Client: An isoleucine at the start of a helix stands out at this site, offering a hydrophobic side chain right beside a polar threonine. The target is an AMP-binding enzyme from Corynebacterium belfantii, and the binder is an antibody Fv.

Target sequence: MTQKAYTAGWFHSGDLGYKDEDGYFYIVYHLKDLIITGGENVYPAEVERVIAENDDIFGNAVVGFPDERWGETIVAVVQPRPGATITIGALRAHCERHLARYKLPRHLVVVDEILRNSAGKIDKIGLRRVVEEELTQQAGSAV

Starting Fv: VH: QVQLQQSGAELMKPGASVKISCKATGYISPYLAFAWVKQRPGHGLEWIGEIRVRTGATNYNEKFKGKATFTADTSSNTAYMQLSSLTSEDSAVYYCARVQLSVGSLDYWGQGTTLTVSS VL: DIQMTQTTSSLSASLGDRVTISCRASQDISLDLNWYQQKPDGTVKLLIYYTSNLQSGVPSRFSGSGSGTDYSLTISNLEQEDIATYFCQQRFKSPATFGGGTKLEIK

Co-folded model of the target and the binder:
Amino acid sequence: MTQKAYTAGWFHSGDLGYKDEDGYFYIVYHLKDLIITGGENVYPAEVERVIAENDDIFGNAVVGFPDERWGETIVAVVQPRPGATITIGALRAHCERHLARYKLPRHLVVVDEILRNSAGKIDKIGLRRVVEEELTQQAGSAV
Amino acid sequence: QVQLQQSGAELMKPGASVKISCKATGYISPYLAFAWVKQRPGHGLEWIGEIRVRTGATNYNEKFKGKATFTADTSSNTAYMQLSSLTSEDSAVYYCARVQLSVGSLDYWGQGTTLTVSS
Amino acid sequence: DIQMTQTTSSLSASLGDRVTISCRASQDISLDLNWYQQKPDGTVKLLIYYTSNLQSGVPSRFSGSGSGTDYSLTISNLEQEDIATYFCQQRFKSPATFGGGTKLEIK
């Protein structure tokens, strides 16, 4: 597969994307989903793409969650494939090979299905509620 | 805030089967999962495997495949482990524990069930 | 399978001492290491998860550290109630293996 030259930039919608050598625009990151952790910017789609490379994961979504230490913390919401076990340590080890340390999830929430809205898009509002319930019940379980 | 109650001690003969239960009470996450752990005197702790209650999904230690079978009852938040074809090597204390799915730790443990297999 | 080794099977110490219990993995487990306490009556509880995070309700005299293959549980200011056997467990790969345990006794 041939790697194409790309130019990154902002679009009017506030999304981050790139332009390939043929002039087509691609939306890669949504600015409204930006996570600011420890003063660093983290784009969920970048982390989601890395997580999706794990063959034991059927689906995932990455969301920010309020955190006293970091401002926001990174939460990976994961639907494993049937019979697979996913742990935060294994997930972080995989992500660390591809991402800077500050982009690594600090929490993992395992779900049966990644929530989608009526339009078929990932329901990040609903997922944040699931995360809130799970992390509140598991206070002191953060890594 | 979560309590795990296991069924009582069992005395069994070789070749029999036994079913040990583990019931969770208190706050129950919709993603409730149990691990089963074996402890023989002098052998430490062995992870047998895990079950997700709502889906029935299981992950077994290969060493215990064919020996242990997990089931669960969603309506009562109870997990079960059946041990088949019992031998003296199955004599042990068996624990259930809740899996904290975000970090994989076993954050609440049952009191243990003693199984004695003797001829 | 990842083997977890606690080289010290039994340890004696005095009240008030600082005690360190070691755990070594047969491969890098990327901090995915938990510590459990089993009291003489068989009661088991989680102390430390993901190497260094203190479980809610556990006294602050317990701490964990380590990386790669080498991990430690430290108990500062040892108390009578700390008489127990301590187990490490890795969660990096299935099966989630335990160390052999370290029995702590007070002189």
């Amino acid at each position: 597969m041939t790697q194409k030259a790309y130019t990154a930039g902002w679009f009017h919608s506030g999304d981050l994307g790139y332009k390939d050598e043929d002039g087509y625009f691609y939306i890669v990151y949504h600015l409204k989903d930006l996570i600011i952790t420890g003063g660093e910017n983290v784009y969920p789609a970048e982390v989601e793409r890395v997580i999706a490379e794990n063959d034991d994961i059927f689906g995932n979504a990455v969301v920010g969650f309020p955190d006293e230490r970091w401002g926001e913390t990174i939460v990976a919401v994961v639907q494993p494939r049937p019979g697979a076990t996913i742990t935060i340590g294994a997930l972080r080890a995989h992500c660390e090979r591809h991402l800077a340390r500050y982009k690594l999830p600090r929490h993992l929430v395992v779900v049966d299905e990644i929530l989608r809205n009526s339009a078929g898009k990932i329901d990040k509002i609903g997922l944040r509620r699931v995360v809130e319930e799970e992390l509140t019940q598991q206070a002191g379980s953060a890594v | 805030q979560v309590q795990l109650q296991q069924s009582g001690a069992e005395l069994m003969k070789p070749g029999a089967s036994v079913k040990i239960s583990c019931k969770a009470t208190g706050y129950i996450s919709p993603y409730l999962a149990f691990a089963w752990v074996k402890q023989r005197p002098g052998h430490g702790l062995e992870w047998i495997g895990e079950i997700r209650v709502r889906t029935g999904a299981t992950n077994y230690n290969e060493k215990f495949k064919g020996k242990a079978t997990f089931t669960a009852d969603t309506s009562s938040n109870t997990a079960y482990m059946q041990l088949s074809s019992l031998t003296s090597e199955d004599s042990a204390v068996y624990y259930c524990a809740r899996v904290q799915l975000s970090v994989g730790s076993l954050d609440y443990w049952g009191q243990g069930t003693t199984l004695t297999v003797s001829s | 399978d990842i083997q977890m080794t606690q080289t010290t099977s039994s340890l004696s110490a005095s009240l008030g001492d600082r005690v360190t219990i070691s755990c070594r993995a047969s491969q890098d487990i990327s901090l995915d290491l938990n510590w459990y306490q089993q009291k003489p009556d068989g009661t088991v509880k989680l102390l430390i998860y993901y190497t260094s995070n203190l479980q809610s309700g556990v006294p602050s005299r317990f701490s964990g550290s380590g990386s790669g293959t080498d991990y430690s549980l430290t108990i500062s200011n040892l108390e009578q109630e700390d008489i127990a056997t301590y187990f490490c467990q890795q969660r990096f790969k299935s099966p989630a293996t335990f160390g052999g345990g370290t029995k702590l006794e007070i002189k």

Consultant: That is I88. Target residues take no prefix, while H: and L: mark the heavy and light chains, numbered sequentially rather than by an antibody scheme. Every structure and binding outcome here is a computed prediction, not a measurement. Each mutant is built on and compared with the best design so far, the baseline.

Client: What does H:Q100E do in CDR-H3?

Consultant: It gives a far poorer predicted binder. H:Q100 lies against Q138 and hydrogen-bonds to it, whereas the mutant has no reliable placement. Glutamate keeps the shape but adds a charge and cannot donate a hydrogen bond, and either change may matter.

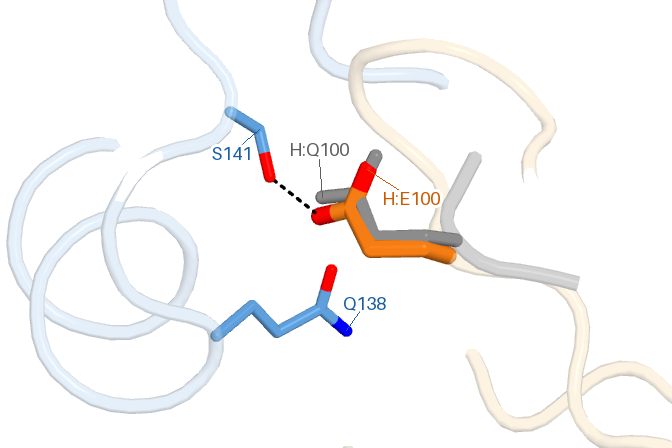
H:Q100E near Q138 and S141, with the old side chain gray, the new one orange and target residues blue. Dashes in these pictures mark polar contacts in a single prediction; the description keeps to bonds found in a majority of the models.

Client: And H:S102I, in the same loop?

Consultant: The modelled interface deteriorates sharply. The serine touches L108 and hydrogen-bonds to Q138. Isoleucine is bulkier and lacks the hydroxyl, which may be why no convincing complex emerges.

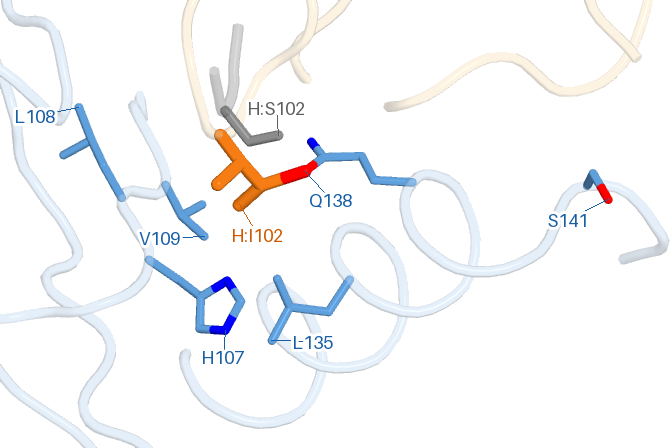
H:S102I with L108, L135 and Q138.

Client: How about H:Q100S?

Consultant: It is computed to be strongly unfavorable, leaving the binding mode uncertain. Serine is neutral and polar, but probably too short to meet Q138 as glutamine does. Added charge therefore cannot explain both results at this position.

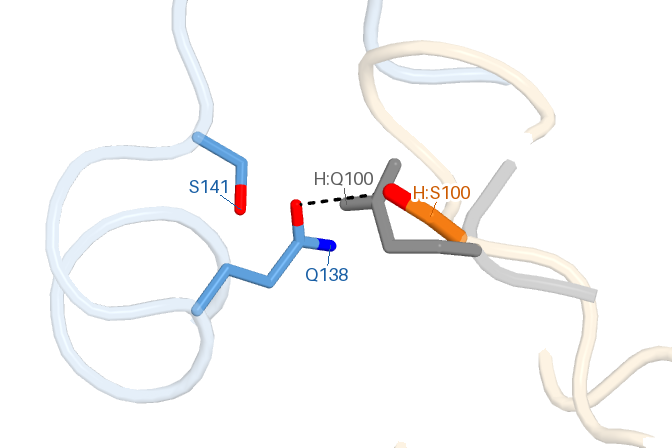
H:Q100S beside Q138 and S141.

Client: What happens with H:T55S in CDR-H2?

Consultant: It is expected to reduce affinity greatly. Threonine rests against D112, and with serine the Fv has no dependable position. Only a methyl group is removed, so the contacts hardly explain an effect this large.

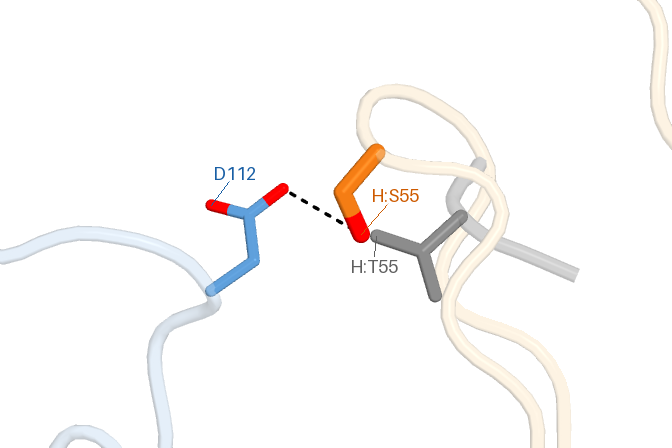
H:T55S next to D112.

Client: How does L:Y50V fare in CDR-L2?

Consultant: This mutant is a much poorer predicted binder. The tyrosine lies against I88 and V143, while valine's contacts cannot be assigned with confidence. Valine is hydrophobic too, but presumably lacks the ring's reach and breadth.

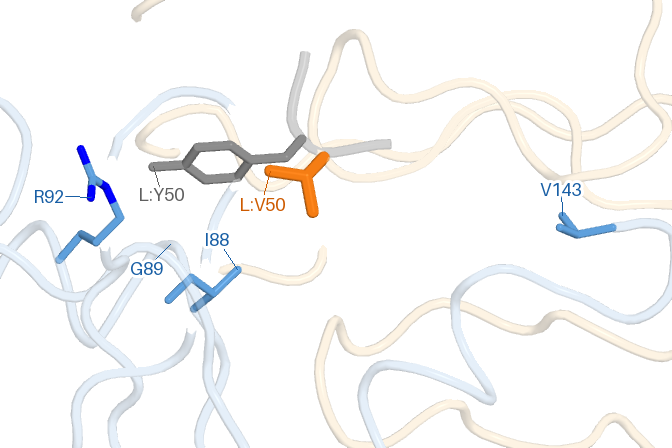
L:Y50V with I88, G89, R92 and V143.

Client: What of H:N59H in CDR-H2?

Consultant: The computed effect is very unfavorable. Asparagine hydrogen-bonds to T85, in the loop leading to I88, and the mutant finds no settled orientation. Histidine can also form hydrogen bonds, but its larger ring may misplace the polar atoms.

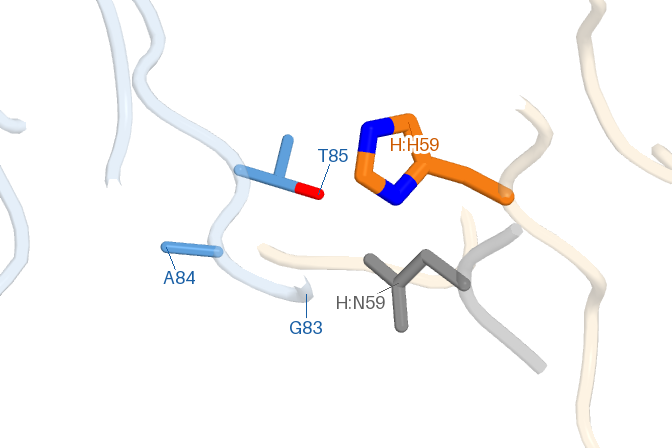
H:N59H alongside G83, A84 and T85.

Client: And H:Y27S in CDR-H1?

Consultant: Expected affinity falls steeply. The tyrosine leans on Q137, in a helix near the target's C-terminus. Serine probably cannot cover that surface, though the mutant's placement is too uncertain to confirm this.

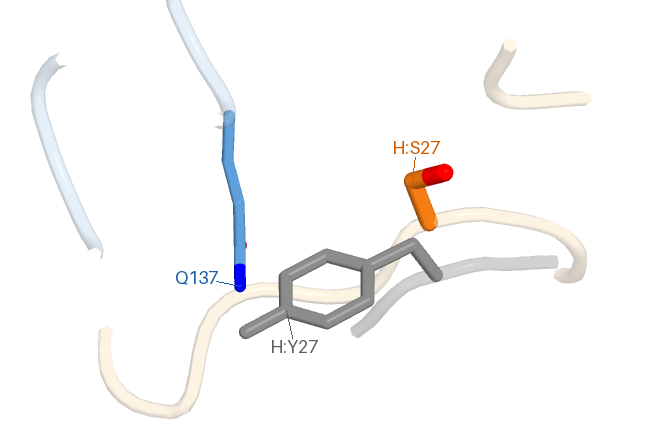
H:Y27S near Q137.

Client: What does the framework mutation L:Y49F do?

Consultant: The modelled interface deteriorates badly, and no trustworthy arrangement remains. Tyrosine touches G140 and S141 and hydrogen-bonds to their backbone. Phenylalanine retains the ring and loses only the hydroxyl, suggesting that this polar link matters.

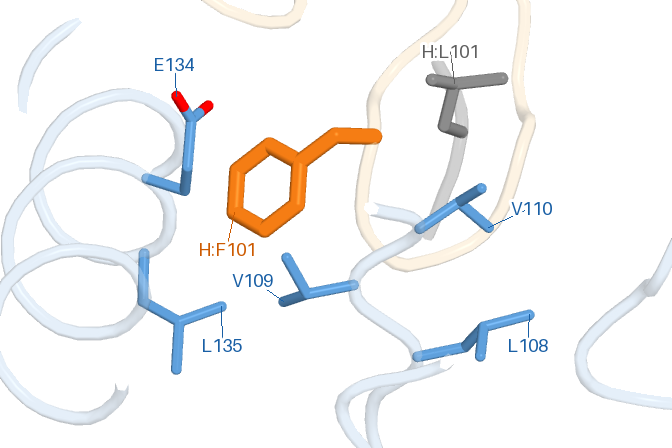
L:Y49F with G140, S141 and A142.

Client: How about H:L101F in CDR-H3?

Consultant: It makes a far poorer predicted binder, so the starting design is still the baseline. Leucine sits against V110, on a target strand, while the mutant's fit is unresolved. A larger, rigid ring may suit that spot less well than a branched aliphatic chain.

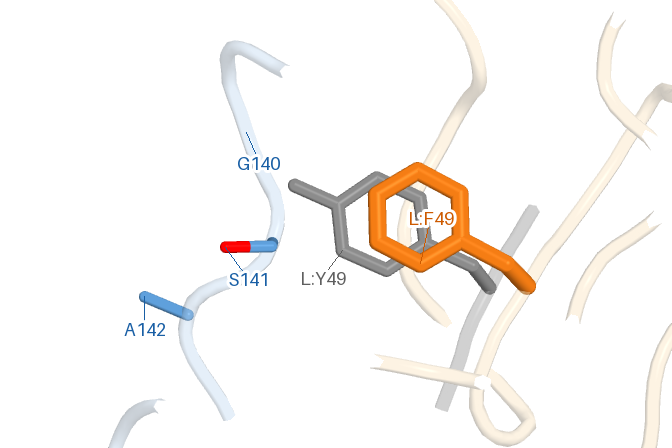
H:L101F among L108, V110 and L135.

Client: What comes of H:Y31R in CDR-H1?

Consultant: It is computed to be favorable and becomes the baseline. Tyrosine touches V111, D112, V130 and E134, whereas arginine concentrates on E134 and forms a salt bridge with it. The hydrogen bond from H:S29 to E134 disappears. Pairing charges on this acidic patch seems to outweigh the lost contacts.

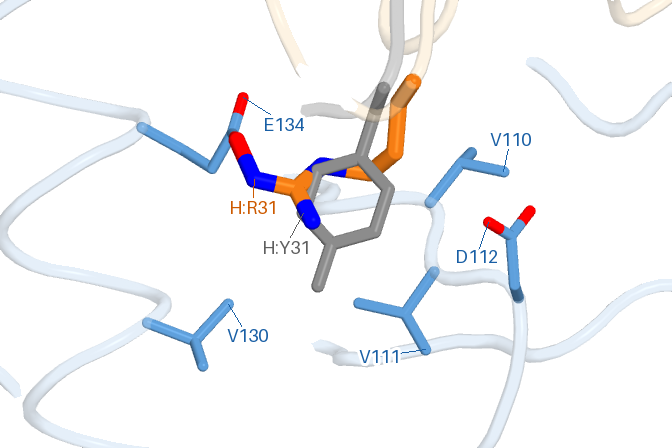
H:Y31R with V111, D112, V130 and E134.

Client: And H:R31K together with H:Q100T?

Consultant: The pair is expected to reduce affinity severely. In the baseline, H:R31 forms its salt bridge with E134, and H:Q100 now only grazes Q138. The mutant has no well-defined complex. Lysine keeps the charge with less reach, and threonine branches close to the backbone, but neither can be blamed separately.

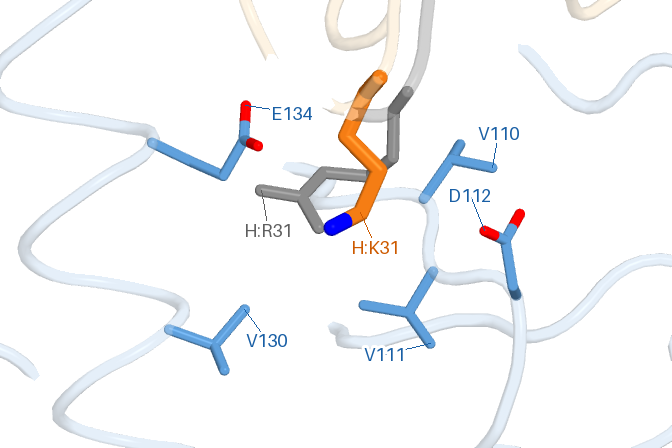
H:R31K near V111, D112 and E134.

Client: What about H:L101H with L:N53T in CDR-L2?

Consultant: Predicted binding is much poorer, with no reliable docking. H:L101 contacts V110, while L:N53 merely brushes A142. A polar ring plausibly suits valine poorly, which would fit the phenylalanine result if leucine's shape matters, but the second mutation clouds that inference.

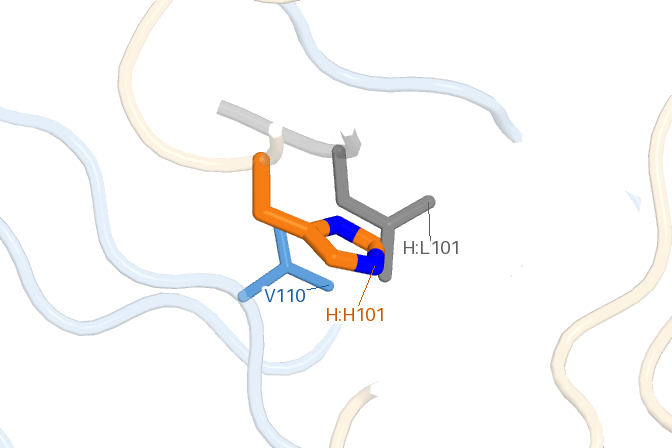
H:L101H beside V110.

Client: How does L:N53M do with L:R91N in CDR-L3?

Consultant: Together they are computed to be highly unfavorable. L:N53 has just its faint contact with A142, and L:R91 hydrogen-bonds to T87 through its own backbone, which asparagine could in principle preserve. The mutant cannot be placed with confidence, and the old contacts do not explain why.

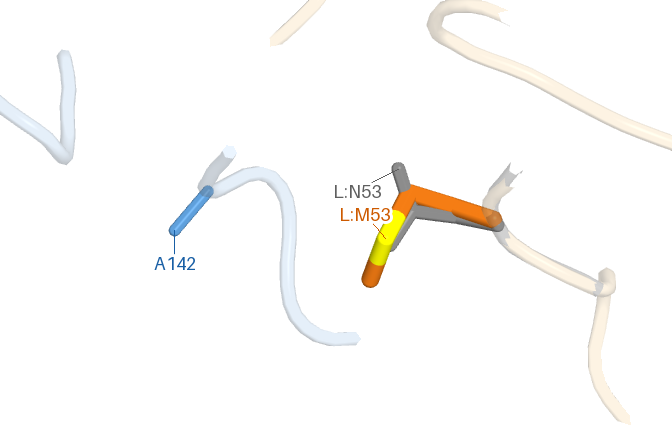
L:N53M near A142, overlaid on the baseline's pose.

Client: What about H:S29G in CDR-H1, combined with H:T55S?

Consultant: The modelled interface improves, and both mutations enter the baseline. H:S29 scarcely reaches E134 by now, and glycine makes no lasting target contact. H:S55 rests on D112 as threonine does. Glycine may let the loop settle around H:R31, but it is not tried alone. Since H:T55S by itself is very unfavorable in the starting model, its effect appears to depend on context.

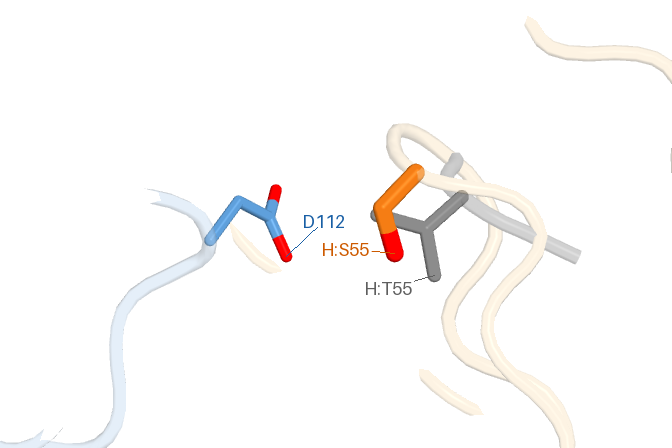
H:T55S with D112.

Client: And L:R91H?

Consultant: This is a better predicted binder and becomes the baseline. Histidine keeps the backbone hydrogen bond to T87 and adds contact with T85. Elsewhere, H:E50 gains a hydrogen bond to T85 and L:S30 meets G89, while H:R54 loses a salt bridge with D112 and L:Y50 loses touch with G89 and V143. The compact ring may let the Fv sit more snugly on the T85 loop.

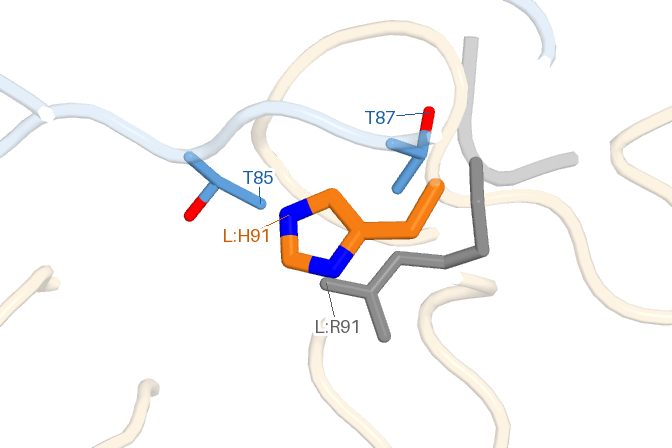
L:R91H beside T85 and T87.

Client: What does L:Y50L do?

Consultant: A large drop in affinity is expected. The tyrosine still covers I88, and with leucine the binding geometry becomes uncertain. As with valine, an aliphatic side chain seems a poor substitute for the broad ring and its hydroxyl.

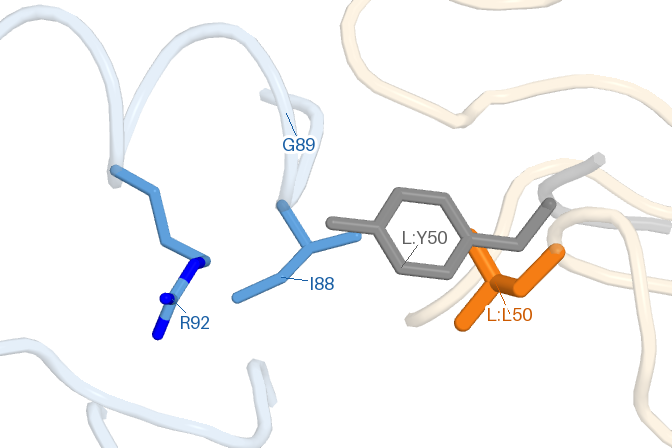
L:Y50L with I88, G89 and R92.

Client: How about H:P30R in CDR-H1 with L:F92W in CDR-L3?

Consultant: The modelled interface deteriorates greatly, leaving no credible pose. H:P30 only skims E133, while L:F92 lies across G89, A90 and A93. Tryptophan may be too large for that helix face, or losing proline may reshape CDR-H1. The two effects cannot be separated.

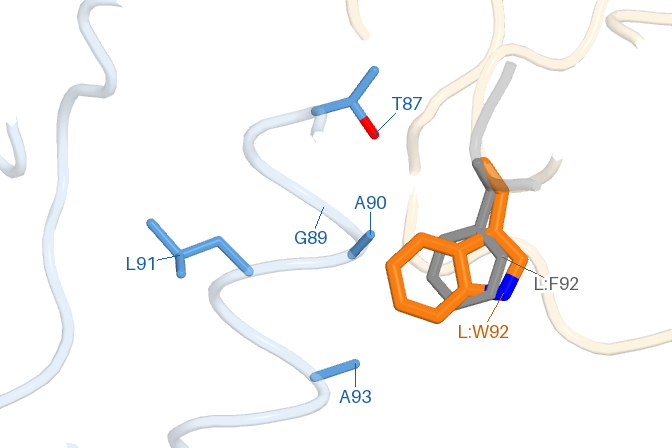
L:F92W near G89, A90 and A93, overlaid on the baseline's pose.

Client: Which design comes out best overall?

Consultant: The one carrying H:S29G, H:Y31R, H:T55S and L:R91H. It is a far better predicted binder than the start, and its interface is modelled with confidence.

Final Fv: VH: QVQLQQSGAELMKPGASVKISCKATGYIGPRLAFAWVKQRPGHGLEWIGEIRVRSGATNYNEKFKGKATFTADTSSNTAYMQLSSLTSEDSAVYYCARVQLSVGSLDYWGQGTTLTVSS VL: DIQMTQTTSSLSASLGDRVTISCRASQDISLDLNWYQQKPDGTVKLLIYYTSNLQSGVPSRFSGSGSGTDYSLTISNLEQEDIATYFCQQHFKSPATFGGGTKLEIK

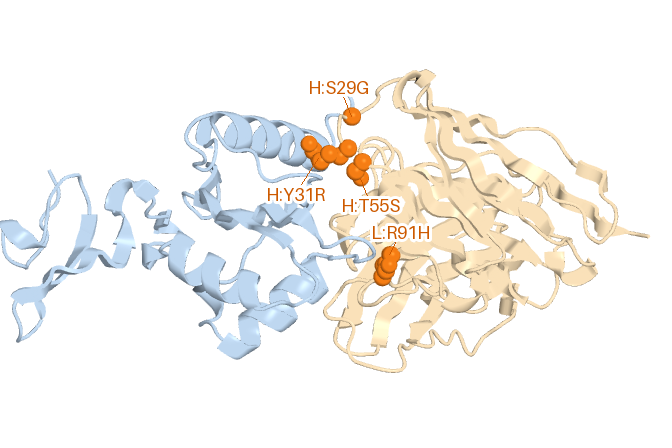
The whole final complex, with the target pale blue, the binder pale orange and side chains that differ from the start as orange spheres.

Client: So what does this target want from a binder?

Consultant: The predictions favor aromatic rings on the I88 helix, with L:Y50 against I88 and L:F92 over G89, A90 and A93. H:S102 adds a backbone-to-backbone hydrogen bond with I88. The preceding loop takes polar partners: H:E50 and H:N59 bond to T85, while L:D32 and the backbone of L:H91 bond to T87.

At the acidic patch they favor arginines, H:R31 for E134 and H:R52 for D112. The strand suits modest side chains, H:L101 on V110 and H:S102 on L108. Tyrosines serve near the C-terminus, where H:Y27 meets Q137 and L:Y49 now bonds to the backbone of Q138.

They disfavor adding bulk at H:L101 or H:S102, trimming H:Y27, L:Y49 or L:Y50, and putting histidine at H:N59. H:Q100 is best kept too, although its contact fades. Even a conservative mutation needs judging in the design that will carry it.